The target is a BlaI/MecI/CopY family transcriptional regulator from Actinomycetes.

Target sequence: MTPRITAPGAAPRSAAYSGVGTATADPTREERALIHLGELEAAVMESLWSAPGPQTVRQVLGTLDRDPEPAYTTVMTVLDNLYRKDMTTRERQGRAWAYRPAQSRAEYDASRMAEVLDSSSDKEAVFLKFVDSISTDEIAQLRTLLDETGRSE

Starting binder, the first template: EEEEEEEEERIIALAREFNALADELERLIERVRNPERRREYRRALRRLRRLFAISPDNYISELLIVLMRYFLRFVEEQVEEEEEEEEEQ

Modelled complex:
């Protein structure tokens, strides 16, 4: 059994204690960690959509407003995963890869809706009802889609 | 000034793409033999046209265009299925 001498450095109280003012309690740390990985992917894509051109790992890391700041290798892994999922394309920029979105934000959001529709046993009916609901409550439906990014704040 | 010009060009490009999809959909919907489905598709297209006309920004306009492409796929499948059934008879 390894002695505990490195545990103070390896299990820092800041890791076990998050007194940085997280408003939500952490009763489901494992679910939070899984959601966190999804949250980081979303934050990375948002950084790419907001950028004027392709972004390197370092550039993306510099735009993320997260505390604690994610590790360089974590962001690199996320970008590589997004590339393998065809969410991004990349090009050489010197010795580094630079990434850009494969789809606009709207195209991505609509593709997610299409995937939900495709998993339905009655895809046509769901689509037609969705369009009908937009037509009868246009601004509210469109505002809901816009609020997915937190713009209503 | 350059940003304003680029935005105007984007709005025009989105309108052209939407109208091209809408025109194609209109032609395909008229080929749908099932009258109930044809009526429902016409209704959906009219709604999407209204939504695009009052779209508040390019994000919503792009979303509507992608929905139009998804809709086109449905209508194409319906027409192809009906035409295959007709050929078998």
């Amino acid at each position: 059994m390894t002695p505990r001498i490195t545990a103070p450095g390896a299990a820092p109280r800041s890791a076990a204690y998050s007194g940085v003012g997280t408003a939500t309690a952490d009763p489901t740390r494992e679910e939070r960690a899984l959601i966190h990985l999804g949250e980081l992917e979303a934050a990375v894509m948002e950084s790419l959509w907001s950028a004027p051109g392709p972004q390197t790992v370092r550039q993306v890391l510099g735009t993320l407003d997260r505390d604690p700041e994610p590790a360089y290798t974590t962001v690199m892994t996320v970008l590589d995963n997004l590339y393998r999922k065809d969410m991004t394309t990349r090009e050489r920029q010197g010795r580094a890869w630079a990434y850009r979105p494969a789809q606009s934000r709207a195209e991505y959001d609509a593709s997610r809706m299409a995937e939900v529709l495709d998993s339905s046993s009655d895809k046509e009916a769901v689509f037609l009802k969705f369009v009908d609901s937009i037509s009868t409550d246009e601004i509210a439906q469109l505002r809901t889609l816009l609020d997915e990014t937190g713009r209503s704040e | 000034e350059e940003e304003e010009e680029e935005e105007e060009e984007r709005i025009i490009a989105l309108a052209r793409e939407f109208n091209a999809l809408a025109d194609e959909l209109e032609r395909l919907i008229e080929r749908v033999r099932n009258p109930e489905r044809r009526r429902e598709y016409r209704r959906a297209l009219r709604r999407l046209r209204r939504l695009f006309a009052i779209s508040p920004d390019n994000y919503i306009s792009e979303l509507l265009i992608v929905l139009m492409r998804y809709f086109l796929r449905f209508v194409e499948e319906q027409v192809e299925e009906e035409e295959e059934e007709e050929e078998e008879q």

The structures here are computed models, and every statement about binding is a prediction drawn from them, not a measurement.

## Trial 1: Ile60Val

Does Ile60Val reduce the binder's affinity for the target? Residue 60 sits on the binder's third helix, where Ile60 rests against the target's Leu142. The mutation trims the side chain by one carbon and keeps it nonpolar.

No, predicted affinity seems steady, and the template stays as it is. Val60 no longer holds a lasting contact with the target. Since losing that contact costs nothing visible, Ile60 probably contributes little here.

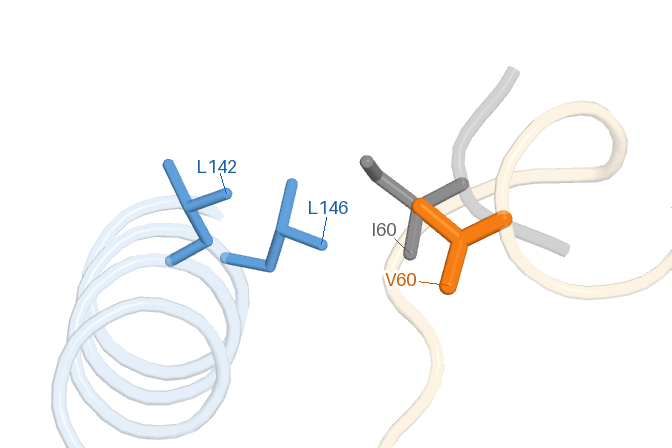
Close-up of Ile60Val, with the old side chain in gray, the new one in orange and the target's Leu142 and Leu146 in blue. Each close-up shows one of several predicted models, with close polar atoms joined by dashes; a bond that most other predictions lack is treated as absent in the text.

## Trial 2: Tyr59Met

Rank Tyr59Met against the template: which is predicted to bind the target more strongly? Tyr59, also on helix 3, lies against the target's Arg105, Ala106 and Leu146 and hydrogen-bonds to its Asp109. Methionine is nonpolar and flexible, with no ring.

The template is predicted to bind more strongly, so it stays. The model does not settle on a trustworthy placement for the variant, so its new contacts can't be read. A likely reason is that methionine cannot replace the hydrogen bond to Asp109.

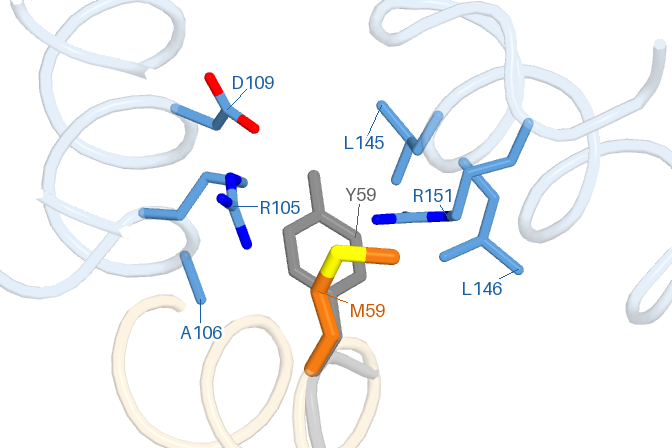
Close-up of Tyr59Met, the variant laid onto the earlier design's pose, with the target's Arg105, Ala106, Asp109, Leu145, Leu146 and Arg151.

## Trial 3: Ile54Ala

How does Ile54Ala look for binding? Ile54 is near the end of helix 2 and makes no lasting contact with the target. Alanine leaves only a stub of a side chain.

Unremarkable, with predicted binding about unchanged; the template stays. Ala54 now rests on the target's Thr136, while elsewhere the binder's Glu40 gives up its contact with the target's Leu128. The position seems to tolerate a small side chain, perhaps because the original one was doing little.

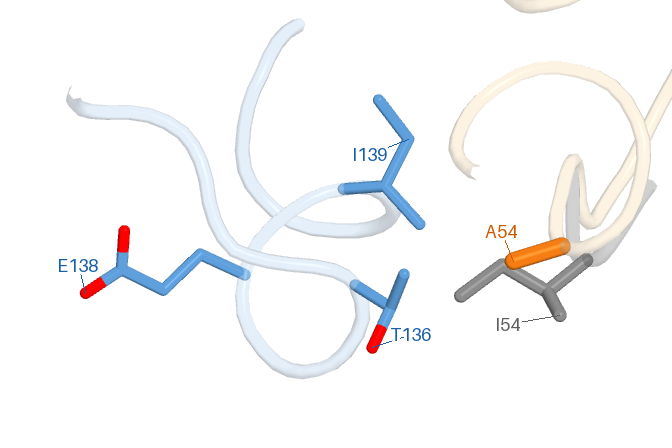
Close-up of Ile54Ala with the target's Thr136, Glu138 and Ile139.

## Trial 4: Leu48Glu and Leu67Ile

What do Leu48Glu and Leu67Ile together do to binding? Leu48, on helix 2, covers the target's Val131. Leu67, on helix 3, sits among the target's Met113, Phe127 and Phe130. One mutation brings in a negative charge; the other only changes where a nonpolar side chain branches.

Reduced binding, by prediction, and the template is kept. Neither new side chain has a reliable modelled position. A charged glutamate is a poor match for Val131, which may account for some of the loss, but the pair was tried together and the blame can't be divided.

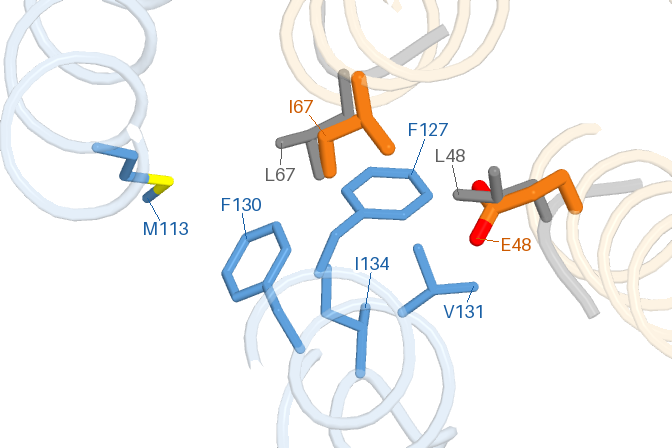
Close-up of Leu67Ile and Leu48Glu with the target's Met113, Phe127, Phe130, Val131 and Ile134.

## Trial 5: Val66Leu

Does Val66Leu improve complementarity at the interface with the target? Val66 is on helix 3, where it touches the target's Ala110. Leucine is also nonpolar, but one carbon larger.

Yes, predicted binding improves by a large margin, and Val66Leu is carried into the template. Leu66 still meets Ala110 and now reaches Ala106 and Glu107 as well. The extra size probably lets it cover more of the target's surface.

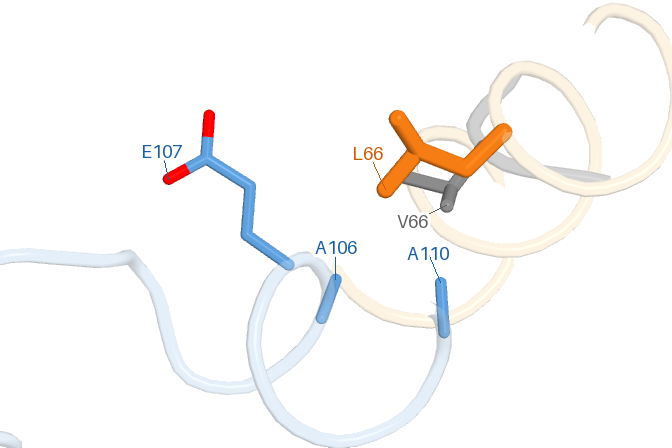
Close-up of Val66Leu with the target's Ala106, Glu107 and Ala110.

## Trial 6: Tyr41Pro and Ile54Leu

Do Tyr41Pro and Ile54Leu reduce the binder's affinity for the target? Both positions are on helix 2. Tyr41 lies along the target's Glu124 and hydrogen-bonds to it, while Ile54 only grazes the target's Ile139.

Yes, predicted affinity seems to fall sharply, and the template keeps both original residues. Pro41 has just a faint touch on Leu128, and the bond to Glu124 is gone. Leu54 gains Thr136, and the binder's Phe71 picks up Leu128, yet neither makes up the difference. Proline tends to disrupt helices, which makes it the likelier culprit, though the two mutations were not separated.

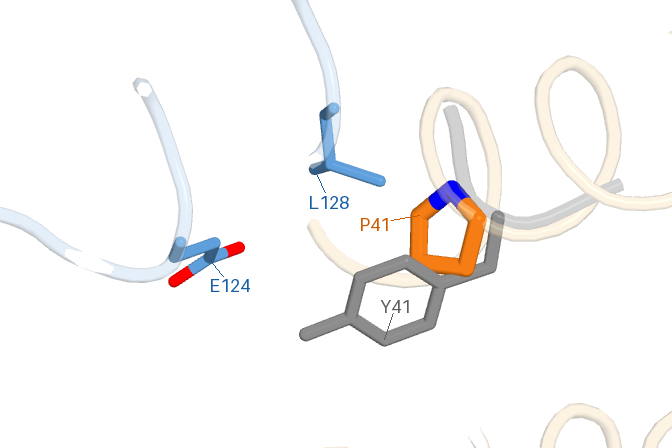
Close-up of Tyr41Pro with the target's Glu124 and Leu128.

## Trial 7: Leu67Met

Rank Leu67Met against the template: which is predicted to bind more strongly? Leu67 is still nestled among the target's Met113, Phe127 and Phe130. Methionine is nonpolar too, but longer and unbranched.

The variant appears stronger, and Leu67Met joins the template. Met67 touches the same three residues, and the binder's Arg43 even loses a salt bridge with the target's Asp132. The listed contacts therefore don't explain the gain.

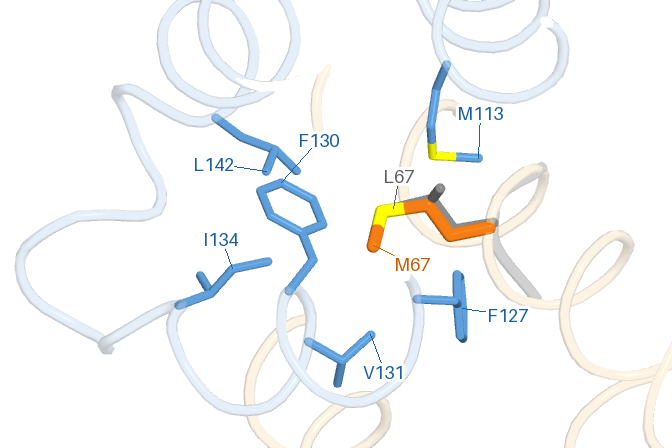
Close-up of Leu67Met with the target's Met113, Phe127, Phe130, Val131, Ile134 and Leu142.

## Trial 8: Tyr59Lys

How does Tyr59Lys look for binding? In the current template, Tyr59 contacts the target's Arg105, Ala106 and Arg143 and keeps its hydrogen bond to Asp109. Lysine swaps the ring for a long, positively charged chain.

Poor; predicted binding deteriorates badly, and Tyr59 stays. No dependable pose emerges for Lys59. The new charge would sit near two target arginines, and repulsion is a plausible cost on top of losing the tyrosine.

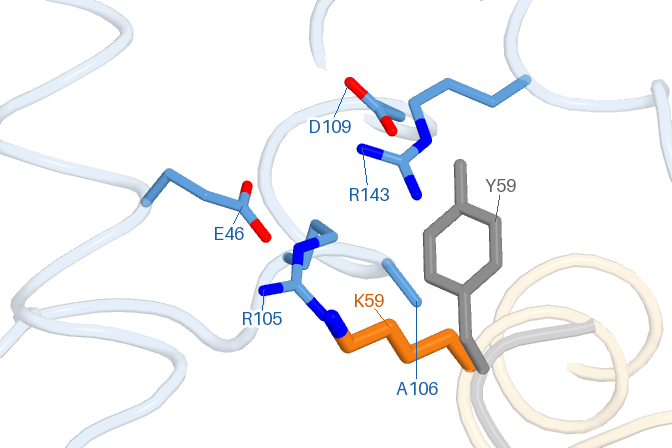
Close-up of Tyr59Lys, the variant laid onto the earlier design's pose, with the target's Glu46, Arg105, Ala106, Asp109 and Arg143.

## Trial 9: Leu48Gly and Glu62Ile

What is the binding consequence of combining Leu48Gly with Glu62Ile? Leu48 covers the target's Val131 from helix 2. Glu62, on helix 3, hydrogen-bonds to the target's Ser104 and rests on Ala106, though it also lies near the like-charged Glu107.

Much reduced binding, by prediction, so neither mutation is kept. The model gives no clear placement for either new residue. Glycine has no side chain to cover Val131, and isoleucine cannot hydrogen-bond to Ser104 through its side chain; either loss could matter, and this trial can't say which does.

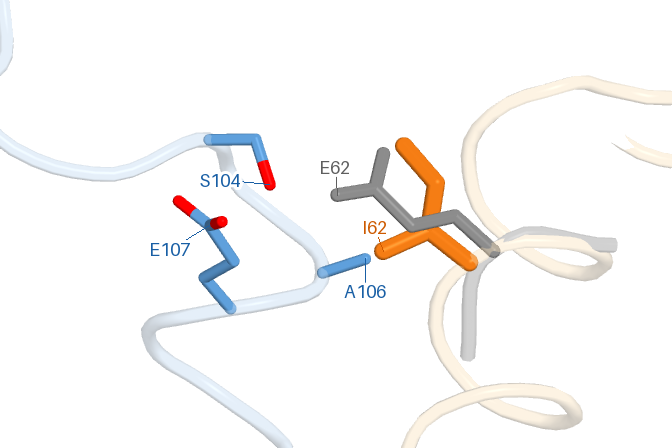
Close-up of Glu62Ile, the variant laid onto the earlier design's pose, with the target's Ser104, Ala106 and Glu107.

## Trial 10: Ala44Gly

Does Ala44Gly improve complementarity at the interface with the target? Ala44, on helix 2, only brushes the target's Leu128 and Val131. Glycine removes its single side-chain carbon.

No, predicted binding is about unchanged, and the template stands. Gly44 keeps the same light touches, and the binder's Arg43 forms a salt bridge with the target's Asp132. That extra bridge brings no visible benefit. With so little contact at position 44 to begin with, a neutral result is unsurprising.

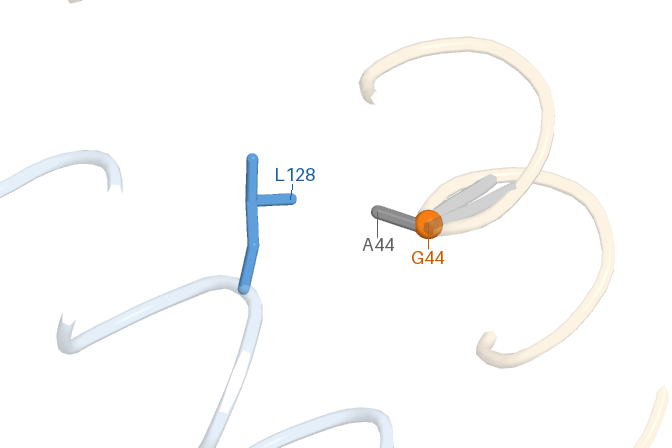
Close-up of Ala44Gly, the old binder laid onto the new pose, with the target's Leu128.

## Trial 11: Glu62Phe

Does Glu62Phe reduce the binder's affinity for the target? Here position 62 changes alone. Glu62 still bonds to the target's Ser104 and touches Ala106, with Glu107 close by. Phenylalanine is bulky, aromatic and uncharged.

Yes, predicted affinity seems to drop steeply, and Glu62 remains. The model offers no firm position for Phe62. Escaping the like charge of Glu107 evidently doesn't compensate, and the lost hydrogen bond to Ser104 is a reasonable suspect.

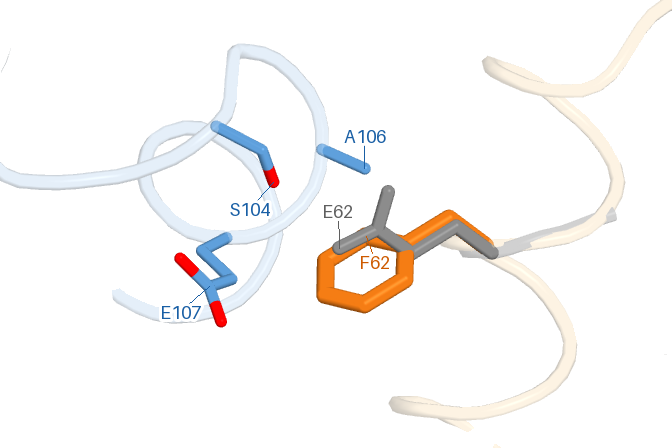
Close-up of Glu62Phe, the variant laid onto the earlier design's pose, with the target's Ser104, Ala106 and Glu107.

## Trial 12: Leu63His

Rank Leu63His against the template: which is predicted to bind more strongly? Leu63, on helix 3, is surrounded by the target's Ala106, Ala110, Leu142 and Leu146. Histidine brings a polar ring into that company.

The template is predicted to bind far more strongly, and it stays. His63 has no pose worth trusting. The surroundings are entirely nonpolar, so a polar side chain is probably a poor fit.

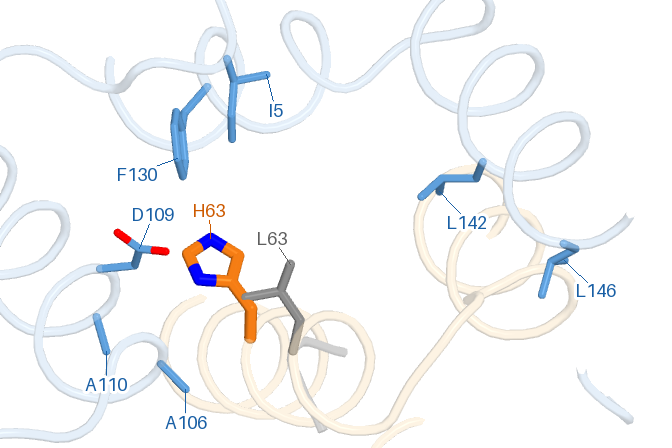
Close-up of Leu63His with the target's Ile5, Ala106, Asp109, Ala110, Phe130, Leu142 and Leu146.

## Trial 13: Tyr59Arg and Glu77Trp

How do Tyr59Arg and Glu77Trp look for binding? Tyr59 keeps its contacts with the target's Arg105, Ala106 and Arg143 and its bond to Asp109. Glu77, further along helix 3, forms a salt bridge with the target's Lys123.

Poor; predicted binding falls a long way, and the template is unchanged. Neither new residue is placed with confidence. Arginine puts positive charge near the target's arginines, as lysine did, while tryptophan gives up the charge that paired with Lys123. How much each contributes is unknown.

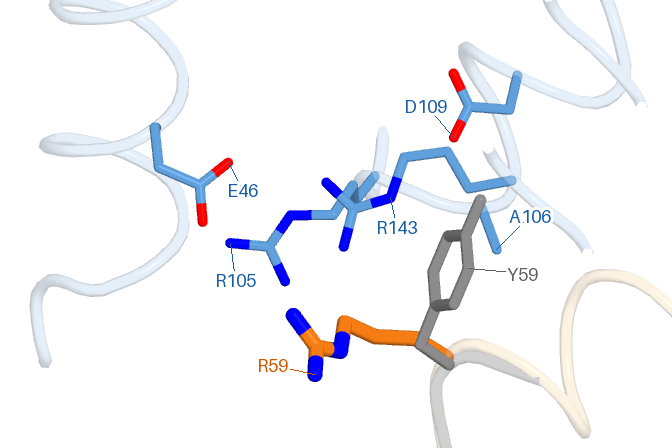
Close-up of Tyr59Arg, the variant laid onto the earlier design's pose, with the target's Glu46, Arg105, Ala106, Asp109 and Arg143.

## Trial 14: Phe74Leu

What does Phe74Leu do to binding? Phe74, on helix 3, lies against the target's Glu124, Phe127 and Leu128. Leucine is smaller and has no ring, but is still nonpolar.

Binding is predicted to be essentially unaltered, so the template keeps Phe74. Leu74 holds Glu124 and Phe127 and trades Leu128 for Lys123. Small gains appear on helix 2, where Arg47, Leu51 and Ile54 reach the target's Val131, Thr136 and Ile139 respectively. A nonpolar side chain seems to be enough here, with or without a ring.

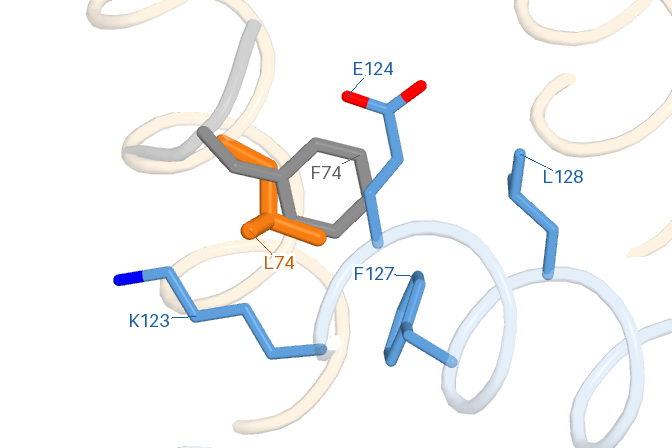
Close-up of Phe74Leu with the target's Lys123, Glu124, Phe127 and Leu128.

## Trial 15: Leu14Phe and Phe74Leu

Do Leu14Phe and Phe74Leu together improve complementarity at the interface? Phe74 has the contacts just described. Leu14 is on helix 1 and makes no lasting contact with the target.

Yes, predicted binding improves, and both mutations enter the template. Leu74 again meets Lys123, Glu124 and Phe127, and Arg47 and Leu51 gain contacts as before. Phe14 still doesn't steadily touch the target. Phe74Leu alone came out level, so the gain seems to depend on having Phe14 too, but the contacts don't show how.

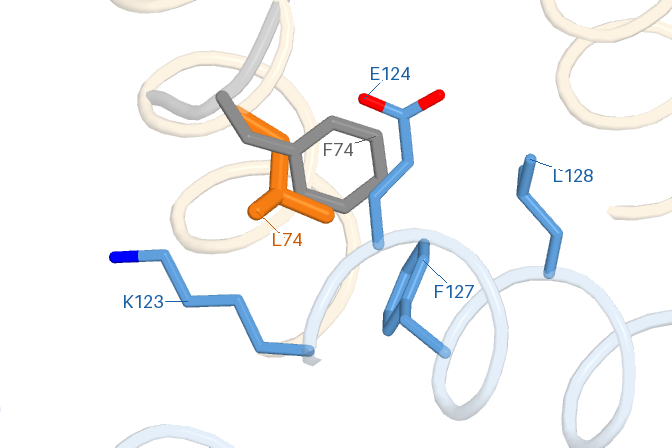
Close-up of Phe74Leu with the target's Lys123, Glu124, Phe127 and Leu128.

## Trial 16: Arg47Lys

Does Arg47Lys reduce the binder's affinity for the target? Arg47, on helix 2, hydrogen-bonds to the target's backbone at Val131 and Ile134 and lies against Val131 and Asp132. Lysine keeps the positive charge.

No, predicted affinity seems steady, and the template keeps arginine. Lys47 bonds to the backbone at Val131, Asp132 and Ile134 and still rests on Val131. The shared charge and ability to hydrogen-bond probably make the two interchangeable.

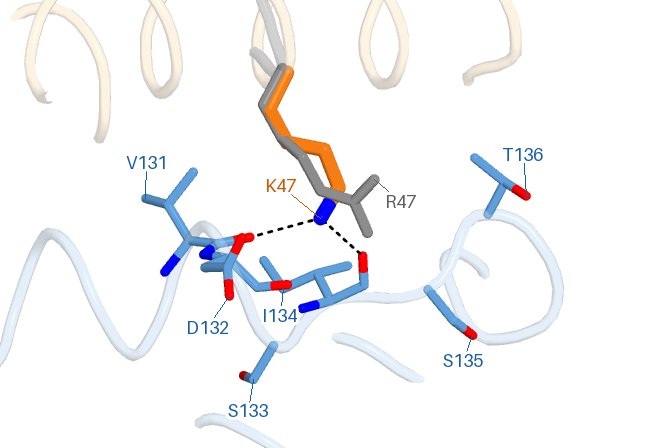
Close-up of Arg47Lys with the target's Val131, Asp132, Ser133, Ile134, Ser135 and Thr136.

## Trial 17: Tyr70Ile

Rank Tyr70Ile against the template: which is predicted to bind more strongly? Tyr70, on helix 3, touches the target's Ala114, Leu117 and Phe127 and hydrogen-bonds to Asp118. Isoleucine is nonpolar and lacks the ring and hydroxyl.

The template is predicted to bind more strongly, so Tyr70 stays. Ile70 reaches only Met113 and Phe127, and the binder's Glu77 loses its salt bridge with Lys123. The missing bond to Asp118 is a likely part of the cost.

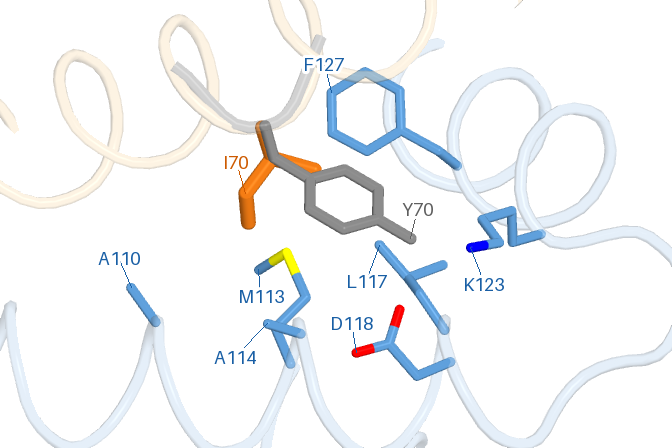
Close-up of Tyr70Ile with the target's Ala110, Met113, Ala114, Leu117, Asp118, Lys123 and Phe127.

## The best design

The overall best is the template from trial 15, carrying Leu14Phe, Val66Leu, Leu67Met and Phe74Leu. It is predicted to bind far better than the starting design.

Final binder: EEEEEEEEERIIAFAREFNALADELERLIERVRNPERRREYRRALRRLRRLFAISPDNYISELLILMMRYFLRLVEEQVEEEEEEEEEQ

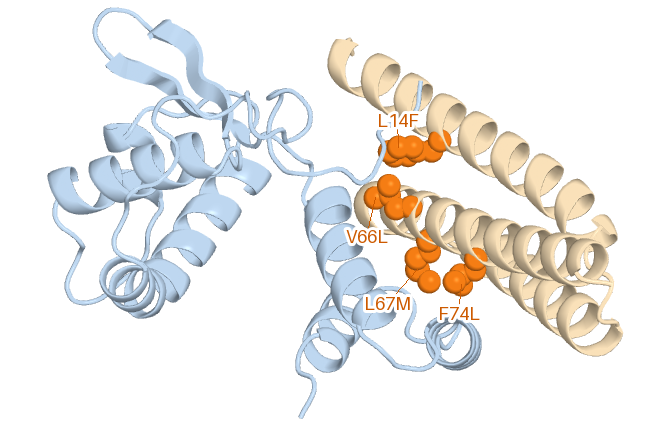
The whole final complex, target in pale blue and binder in pale orange, with the side chains that differ from the start as orange spheres.

## What this target wants from a binder

The predictions favor a third helix that does most of the work. Its nonpolar positions meet the target's helices: leucine at 66 rather than the smaller valine, methionine at 67, and leucine at 63, where histidine fares badly. Position 74 accepts phenylalanine or leucine.

Among these sit polar side chains worth protecting. Tyr59 and Tyr70 combine a ring with a hydrogen bond to Asp109 and Asp118, and no replacement tried at either position matches them. Avoid positive charge at 59, close to the target's arginines. Keep Glu62, which bonds to Ser104; greasy replacements there go with large predicted losses, one of them on its own.

On helix 2, position 47 wants a positive charge, and arginine and lysine serve equally. Tyr41 and Leu48 look worth keeping, though their mutations were only tried in pairs. Positions 44, 54 and 60 tolerate trimming, so they are unlikely places to find large gains. Finally, Phe14 is a reminder that a residue without steady target contact may still matter, for reasons these models leave open.